The target is the FAS1-like dehydratase domain-containing protein from Gordonia.

Target sequence: MDSLVEGLSYAIDDVVVDPEHVAEFSAILGAPDDVVPPSYFNVVLMGVVREFVMSGAVPHHGVVHTAEAATYKRTLRLGEVVSTTLEVTTVRRRAGAVQVVTTTTVSAPDEPEIAVVTTTIAFEEEGAAADE

Starting nanobody, numbered sequentially along its chain: EVQLVESGGGLVQAGGFLRLSCELRGSTFEGYAMAWFRQAPGKEREFVAGMLDSADYAEFVKGRFTISRDNAKSTVYLQMSSLKPEDTAIYFCARGFFPFLSPADWFYDYWGRGTQVTVSS

Predicted complex (target, then binder):
């Protein structure tokens, strides 16, 4: 599906930082159970990333993750309800390769950018030759 | 509410085989990456095999184990053959979603409680 364009976006609201799940997740990491570990942002963002990938905008394999940058203003709080978005901010096509930059944001009421994660991926368009 | 339930573990002789199953309950299954990890006493949990569309395997099990999935049953399987005593461990199922990395580096948000596999000499 050739829906991959700059400005393509996805949003999931009402994402709960569930205390029971945080406790289970923290136990796996060996982390304290009285604070939300910073890596829990990935749990919260998984839904919107999944919507992007499962839309067919990018292939499910043969994708190289080339860069990631993240800014976190604070950690998540137990029981907190947040909103998430993912926006395709850059699509660049060159010689059969596609580079995509996404910007993913976690927000809460009156806090528009608790976390901002910029991810760069690349993949070859269908039919491009691969050396391996 | 989201649960991963492993089964199929047990005691087996070296050279034998087992088939582990892991059912995802309380969530959509198709489109999630599924993986198997194991942990032997006194060791860190280690990746065994994982898949979304295609499978990837830890080097120590290549050629002996096969991961597969059945979306209609919301179940992922680990077919284990040519088992060795060093395969003795608790085997854990995990769900994740981050298909842009290798399975060993995928992010996993839910884990099963594990099923014991014991391989006797």
């Amino acid at each position: 599906m050739d829906s991959l364009v700059e400005g393509l976006s996805y949003a999931i609201d009402d994402v709960v930082v569930d205390p029971e799940h945080v406790a289970e997740f923290s136990a796996i990491l060996g982390a304290p159970d009285d604070v939300v570990p910073p890596s829990y942002f990935n749990v919260v963002l998984m839904g919107v990333v999944r919507e992007f990938v499962m839309s067919g905008a990018v292939p499910h394999h043969g994708v190289v993750h080339t860069a990631e940058a993240a800014t976190y203003k604070r950690t998540l709080r137990l029981g907190e309800v947040v909103s998430t978005t993912l926006e395709v901010t850059t699509v660049r096509r060159r010689a059969g390769a596609v580079q995509v930059v996404t910007t993913t944001t976690v927000s809460a009421p009156d806090e528009p950018e608790i976390a901002v994660v910029t991810t760069t991926i690349a993949f070859e368009e269908e039919g491009a030759a691969a050396d391996e | 509410e989201v649960q991963l339930v492993e089964s199929g573990g047990g005691l087996v002789q070296a050279g034998g085989f087992l088939r582990l199953s892991c059912e995802l309950r309380g969530s959509t299954f198709e489109g999630y990456a599924m993986a198997w990890f194991r942990q032997a006493p006194g060791k860190e949990r280690e990746f065994v095999a994982g898949m979304l569309d295609s499978a990837d395997y830890a080097e120590f099990v290549k050629g002996r184990f096969t991961i597969s999935r059945d979306n209609a049953k919301s179940t992922v399987y680990l077919q284990m053959s040519s088992l060795k005593p060093e395969d003795t461990a608790i085997y854990f199922c995990a769900r994740g979603f981050f298909p842009f990395l290798s399975p060993a580096d995928w992010f996993y948000d839910y884990w099963g409680r594990g099923t014991q596999v014991t391989v006797s000499s």

All structures here are computed, and every verdict on binding comes from assessing those modelled interfaces rather than from measurement.

What does Phe97→Ile do in the binder's CDR3, where the ring rests on the target's Met46, Val49, Arg50, Val53 and Met54? It is predicted to improve binding, and this variant becomes the reference. Isoleucine keeps only Met46, Val49 and Arg50, but the binder's Thr28, Glu30 and Leu52 now reach the target's Arg50, Met54 and His60, respectively. A less bulky side chain may let the neighbouring loops settle closer.

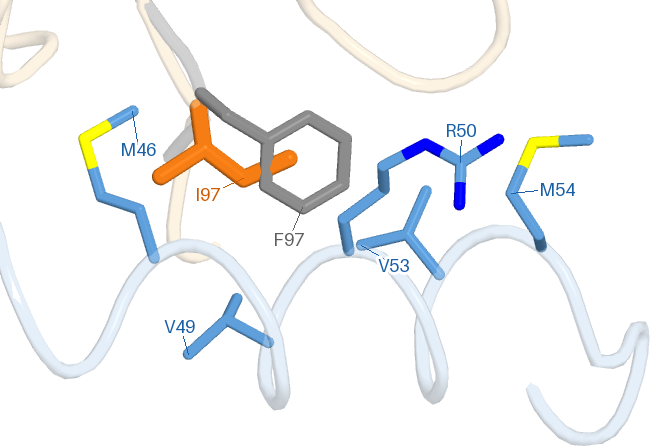
Phe97→Ile beside target Met46, Val49, Arg50, Val53 and Met54, with the old side chain gray, the new one orange and target residues blue. Throughout, dashed lines are the polar contacts of just the one model drawn; the text counts only contacts that most of the models share.

How does Phe107→Met fare, replacing a CDR3 ring that lies against the target's Phe25, Asn42, Val43 and Met46? Predicted affinity is far lower, and the binder has no reliable placement. Methionine is also hydrophobic, so this patch probably needs the broad, rigid face of a ring.

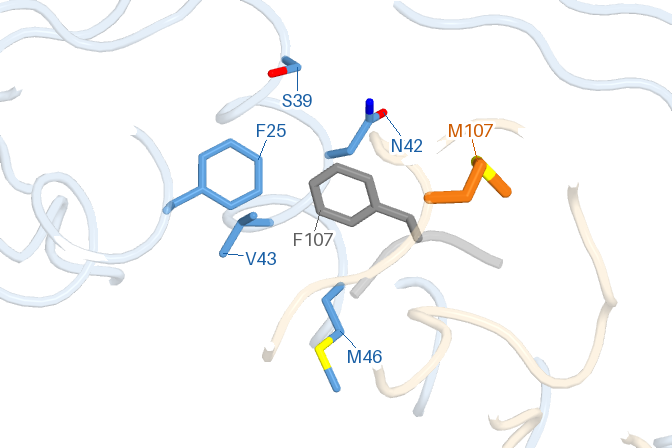
Phe107→Met with target Phe25, Ser39, Asn42, Val43 and Met46.

What about Glu30→Val/Tyr32→Asp/Phe98→Leu? In CDR1, Glu30 touches the target's Met54 and makes a backbone hydrogen bond to Arg50, while Tyr32 leans on Met46 and Arg50; in CDR3, Phe98 meets the target's His60. The variant is predicted to bind much worse, with no dependable pose. Trading the tyrosine ring for a short, charged group could be costly, but the three effects cannot be separated.

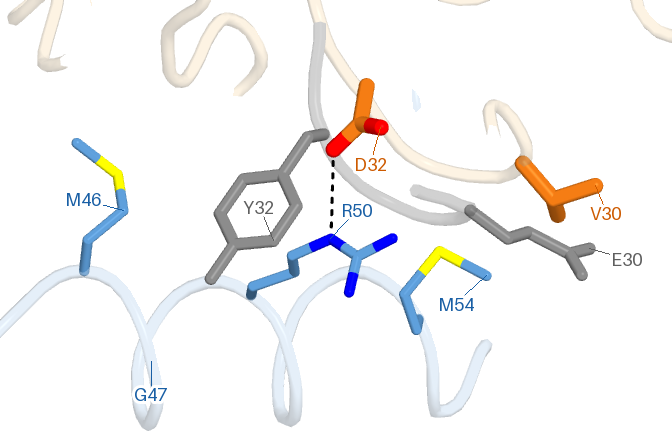
Glu30→Val/Tyr32→Asp near target Met46, Gly47, Arg50 and Met54.

What happens with Phe98→Val alone, at that contact with the target's His60? It is predicted to impair binding. Valine only grazes the target's Val53, the binder's Thr28 leaves Arg50, and its Glu1 comes near the like-charged target Glu20. Valine is probably too short to reach the histidine.

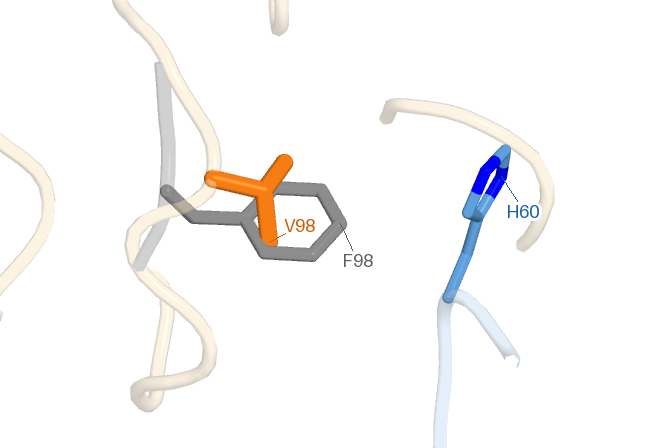
Phe98→Val with target His60.

How does the interface respond to Asp109→Tyr, at a CDR3 residue that sits against the target's Val43 and Met46 and forms a backbone hydrogen bond with His21? The replacement is predicted to be severely damaging, and no convincing complex emerges. Tyrosine could in principle keep a backbone bond, so the trouble may be a poor fit where aspartate holds the loop in shape.

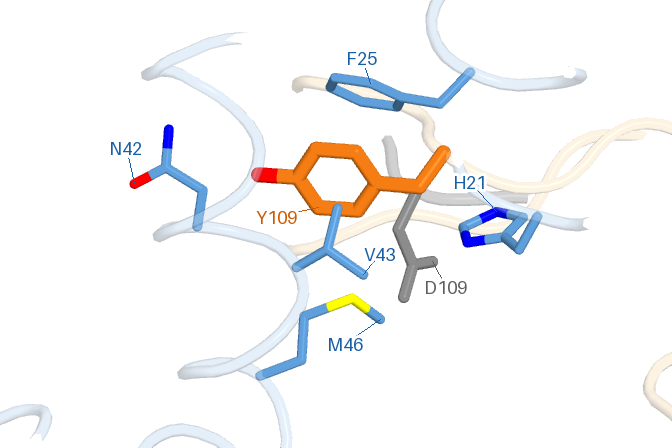
Asp109→Tyr among target His21, Phe25, Asn42, Val43 and Met46.

What follows from Phe98→Asp/Phe100→Leu/Leu101→Pro, all in CDR3? Phe98 touches the target's His60, Phe100 nestles among Phe52, Val58, Val63 and Ile121, and Leu101 meets His65. Together they are predicted to diminish binding sharply, leaving the pose uncertain. Two rings disappear while proline constrains the backbone, and any of these changes could be responsible.

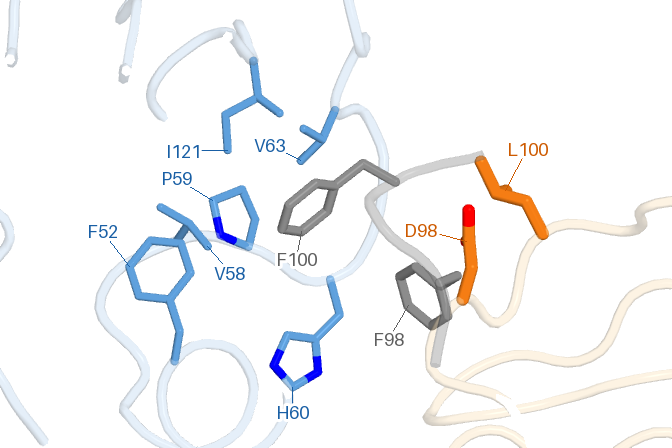
Phe100→Leu/Phe98→Asp, laid onto the earlier design's pose, with target Phe52, Val58, Pro59, His60, Val63 and Ile121.

In CDR2, what does Asp53→Leu do, given that the aspartate both touches and hydrogen-bonds to the target's His60? Predicted affinity is much lower. Leucine still lies against the histidine but cannot make the bond, and the binder's Thr28 and Glu30 lose their packing against the target's Arg50 and Met54. This histidine seems to need a polar partner here.

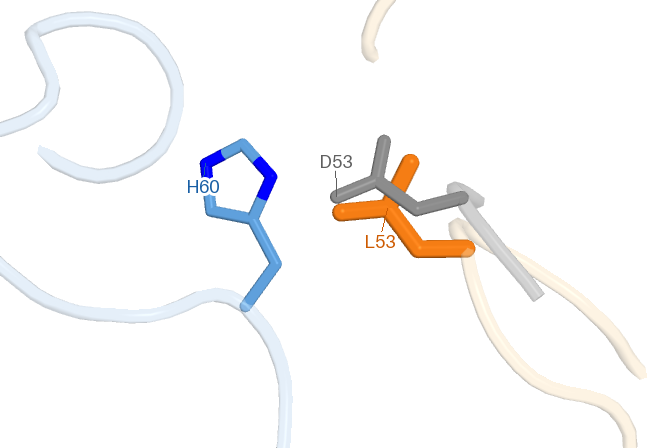
Asp53→Leu beside target His60.

How does Ser54→Arg/Pro99→Glu/Phe100→Tyr turn out? Ser54 in CDR2 has no lasting contact, Pro99 just brushes the target's His65, and Phe100 sits among Phe52, Val58, Val63 and Ile121. The combination is predicted to boost binding and becomes the new reference. Arg54 lies against the target's His61 and hydrogen-bonds to it, the binder's Asp53 also bonds to His61, and Phe98 gains the target's Val53. Tyr100 keeps its partners except Phe52, while Glu99 has no regular partner. The new bonds are a plausible explanation, though no single replacement can claim the gain.

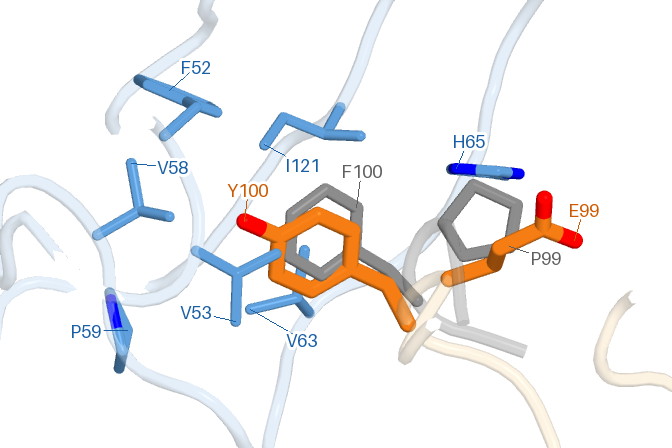
Phe100→Tyr/Pro99→Glu with target Phe52, Val53, Val58, Pro59, Val63, His65 and Ile121.

What comes of Tyr108→Asn, at a CDR3 position that only skims the target's Phe25? This variant is predicted to bind worse. Asparagine skims Phe25 too, but the binder's Asp53 loses its bond to the target's His61, and Phe98 parts from Val53 and His60. Since the losses lie elsewhere, the tyrosine may support the loop's shape.

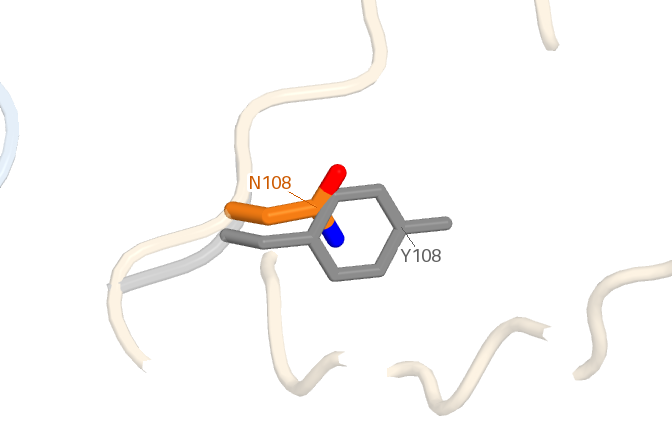
Tyr108→Asn, with no target residue close enough to be drawn.

And Ile97→Lys, where isoleucine rests on the target's Met46, Val49 and Arg50? It is predicted to be tolerated, with little change, so the reference keeps isoleucine. Lysine retains Met46 and Val49 and adds a hydrogen bond to the target's Asn42, while the binder's Arg54 loses its bond to His61. Its hydrocarbon stem probably stands in for isoleucine, with gains and losses roughly cancelling.

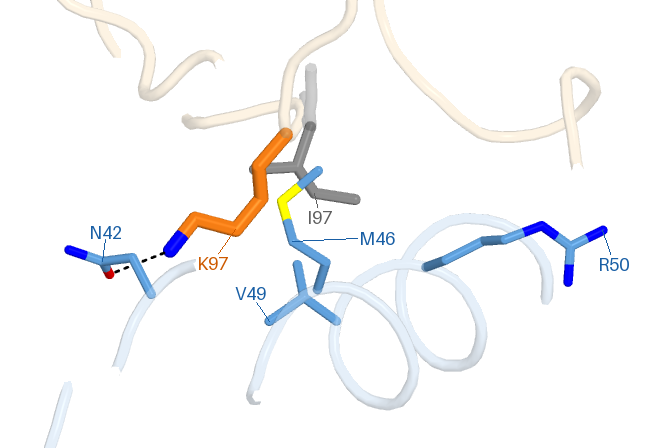
Ile97→Lys with target Asn42, Met46, Val49 and Arg50.

What does Leu101→Pro do by itself, now that the leucine makes only glancing contact with the target's His65? It is predicted to impair binding severely, and the binder cannot be placed with confidence. So faint a contact hardly explains this; more likely proline, with its restricted angles and missing amide hydrogen, distorts CDR3. That could also have sufficed in the earlier variant containing it.

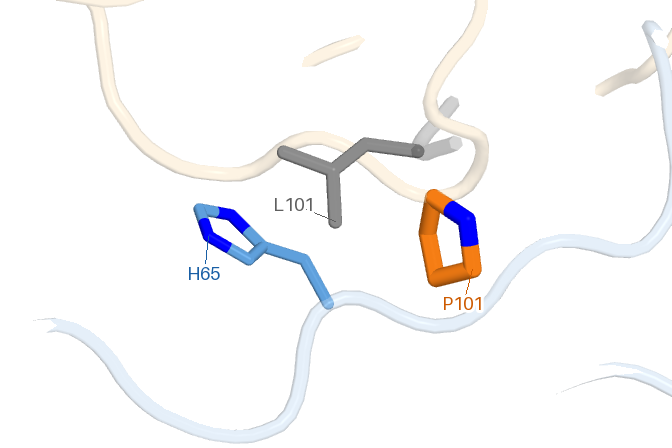
Leu101→Pro near target His65.

What of Asp109→Gly, which removes the side chain lying against the target's Val43 and Met46, at the site of the backbone bond to His21? Predicted affinity is again far lower, without a trustworthy pose. Glycine offers no side chain to pack and loosens the backbone. With tyrosine also disfavored, aspartate's particular size and polarity appear to matter.

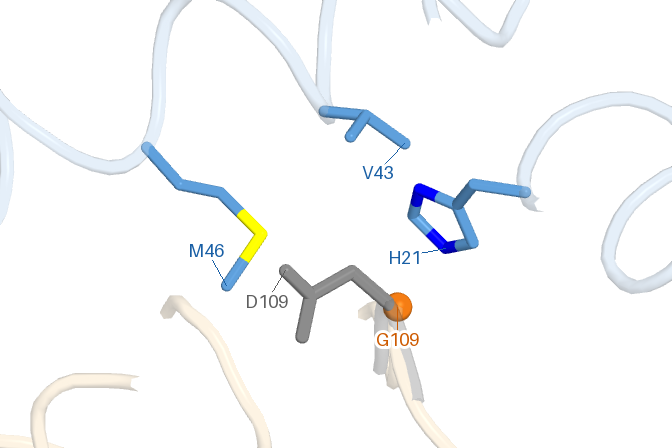
Asp109→Gly, laid onto the earlier design's pose, with target His21, Val43 and Met46.

Where does Gly31→Arg/Tyr32→Gly/Tyr100→Trp lead? Gly31 in CDR1 lightly touches the target's Arg50 and Met54, Tyr32 covers Met46 and Arg50, and Tyr100 contacts Val58, Val63 and Ile121. The set is predicted to be highly damaging, and no clear binding mode remains. Arginine may repel the target's Arg50, glycine gives up a ring's packing, and tryptophan may crowd its site, but none is tested alone.

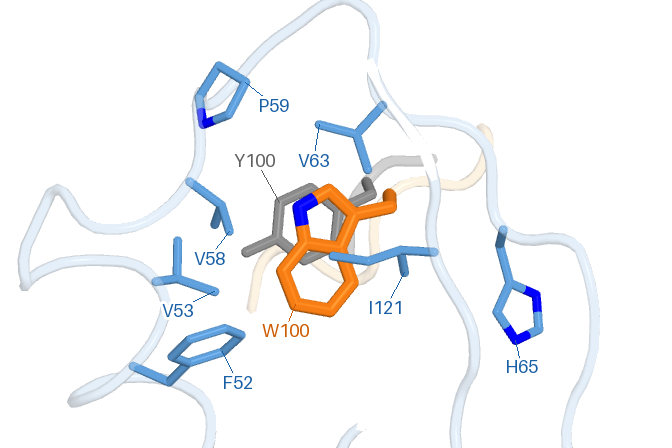
Tyr100→Trp with target Phe52, Val53, Val58, Pro59, Val63, His65 and Ile121.

How does Phe98→Leu behave on its own, with the ring currently touching the target's Val53 and His60? Predicted binding is about the same, and the reference keeps phenylalanine. Leucine loses Val53 but holds His60, which valine did not, suggesting that reach matters more than aromaticity. It also hints that the CDR1 replacements caused the loss when they accompanied this one earlier.

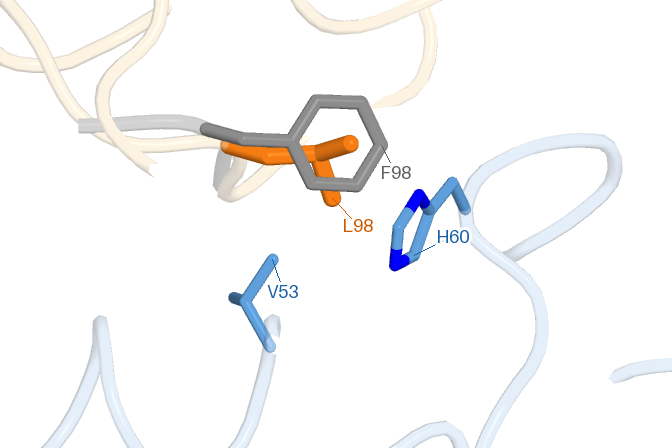
Phe98→Leu beside target Val53 and His60.

What is the effect of Glu30→Ser/Arg54→Met/Tyr108→Asp? Glu30 has its backbone bond to the target's Arg50, Arg54 touches and bonds to His61, and Tyr108 lies at the edge of Phe25. The variant is predicted to bind far worse, with no settled pose. Methionine cannot reproduce arginine's hydrogen bond, and losing Tyr108 was unfavorable before, but each replacement's share is unknown.

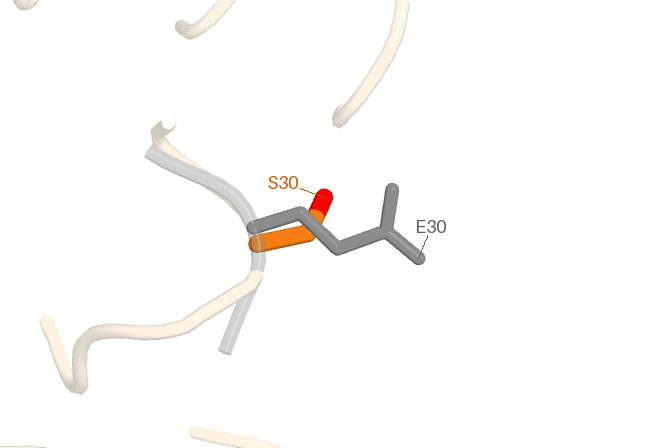
Glu30→Ser, laid onto the earlier design's pose, with no target residue close enough to be drawn.

What happens with Glu99→Thr, at a CDR3 residue with no consistent target contact? It is predicted to diminish binding, so glutamate stays. Threonine finds no steady partner either, and the contacts do not explain the difference.

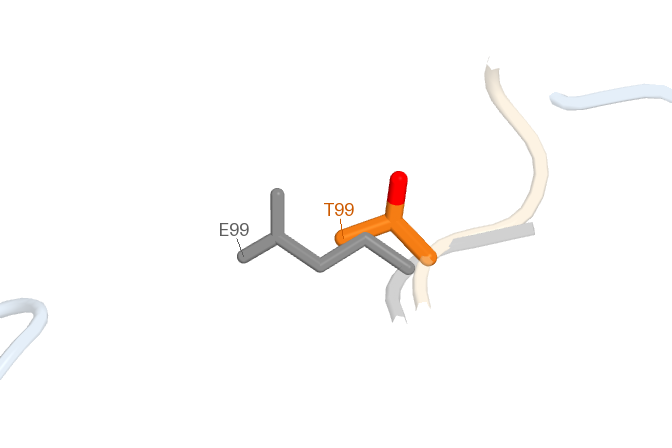
Glu99→Thr, with no target residue close enough to be drawn.

The best design overall carries Ser54→Arg/Phe97→Ile/Pro99→Glu/Phe100→Tyr. It is predicted to bind far better than the starting nanobody, although its modelled interface is only moderately certain.

Final sequence: EVQLVESGGGLVQAGGFLRLSCELRGSTFEGYAMAWFRQAPGKEREFVAGMLDRADYAEFVKGRFTISRDNAKSTVYLQMSSLKPEDTAIYFCARGIFEYLSPADWFYDYWGRGTQVTVSS

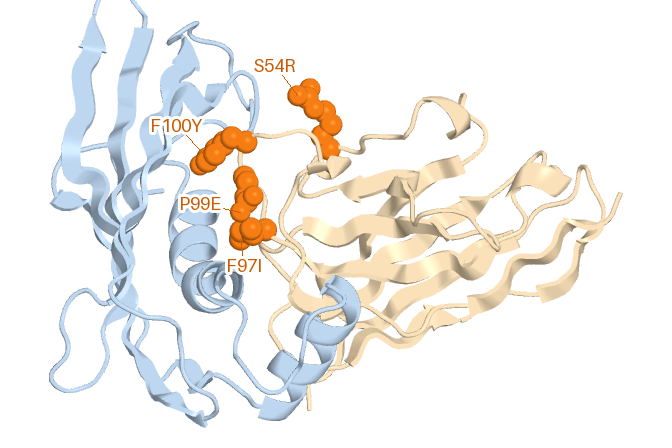
The whole final complex, with the target pale blue, the binder pale orange and the side chains that differ from the start as orange spheres.

What, then, does this target want from a binder? The predictions favor CDR3 packing across its helical surface: an aromatic ring at binder position 107 against the target's Phe25, Asn42, Val43 and Met46, aspartate at 109 by His21, and a non-aromatic side chain with a hydrocarbon stretch, isoleucine or lysine, at 97 against Met46 and Val49. Around the target's His60 and His61, they favor a hydrogen-bonding aspartate at 53 and a hydrophobic residue with at least leucine's reach at 98.

Arg54 against the target's His61, Tyr100 against Val58, Val63 and Ile121, and Glu30 and Tyr32 by Arg50 also belong to the favored interface, though they are only ever changed in groups. The predictions argue against methionine at 107, tyrosine or glycine at 109, leucine at 53, valine at 98 and proline at 101. They also favor keeping the binder's Tyr108 and Glu99, whose replacement lowers predicted affinity even though they make little or no contact with the target.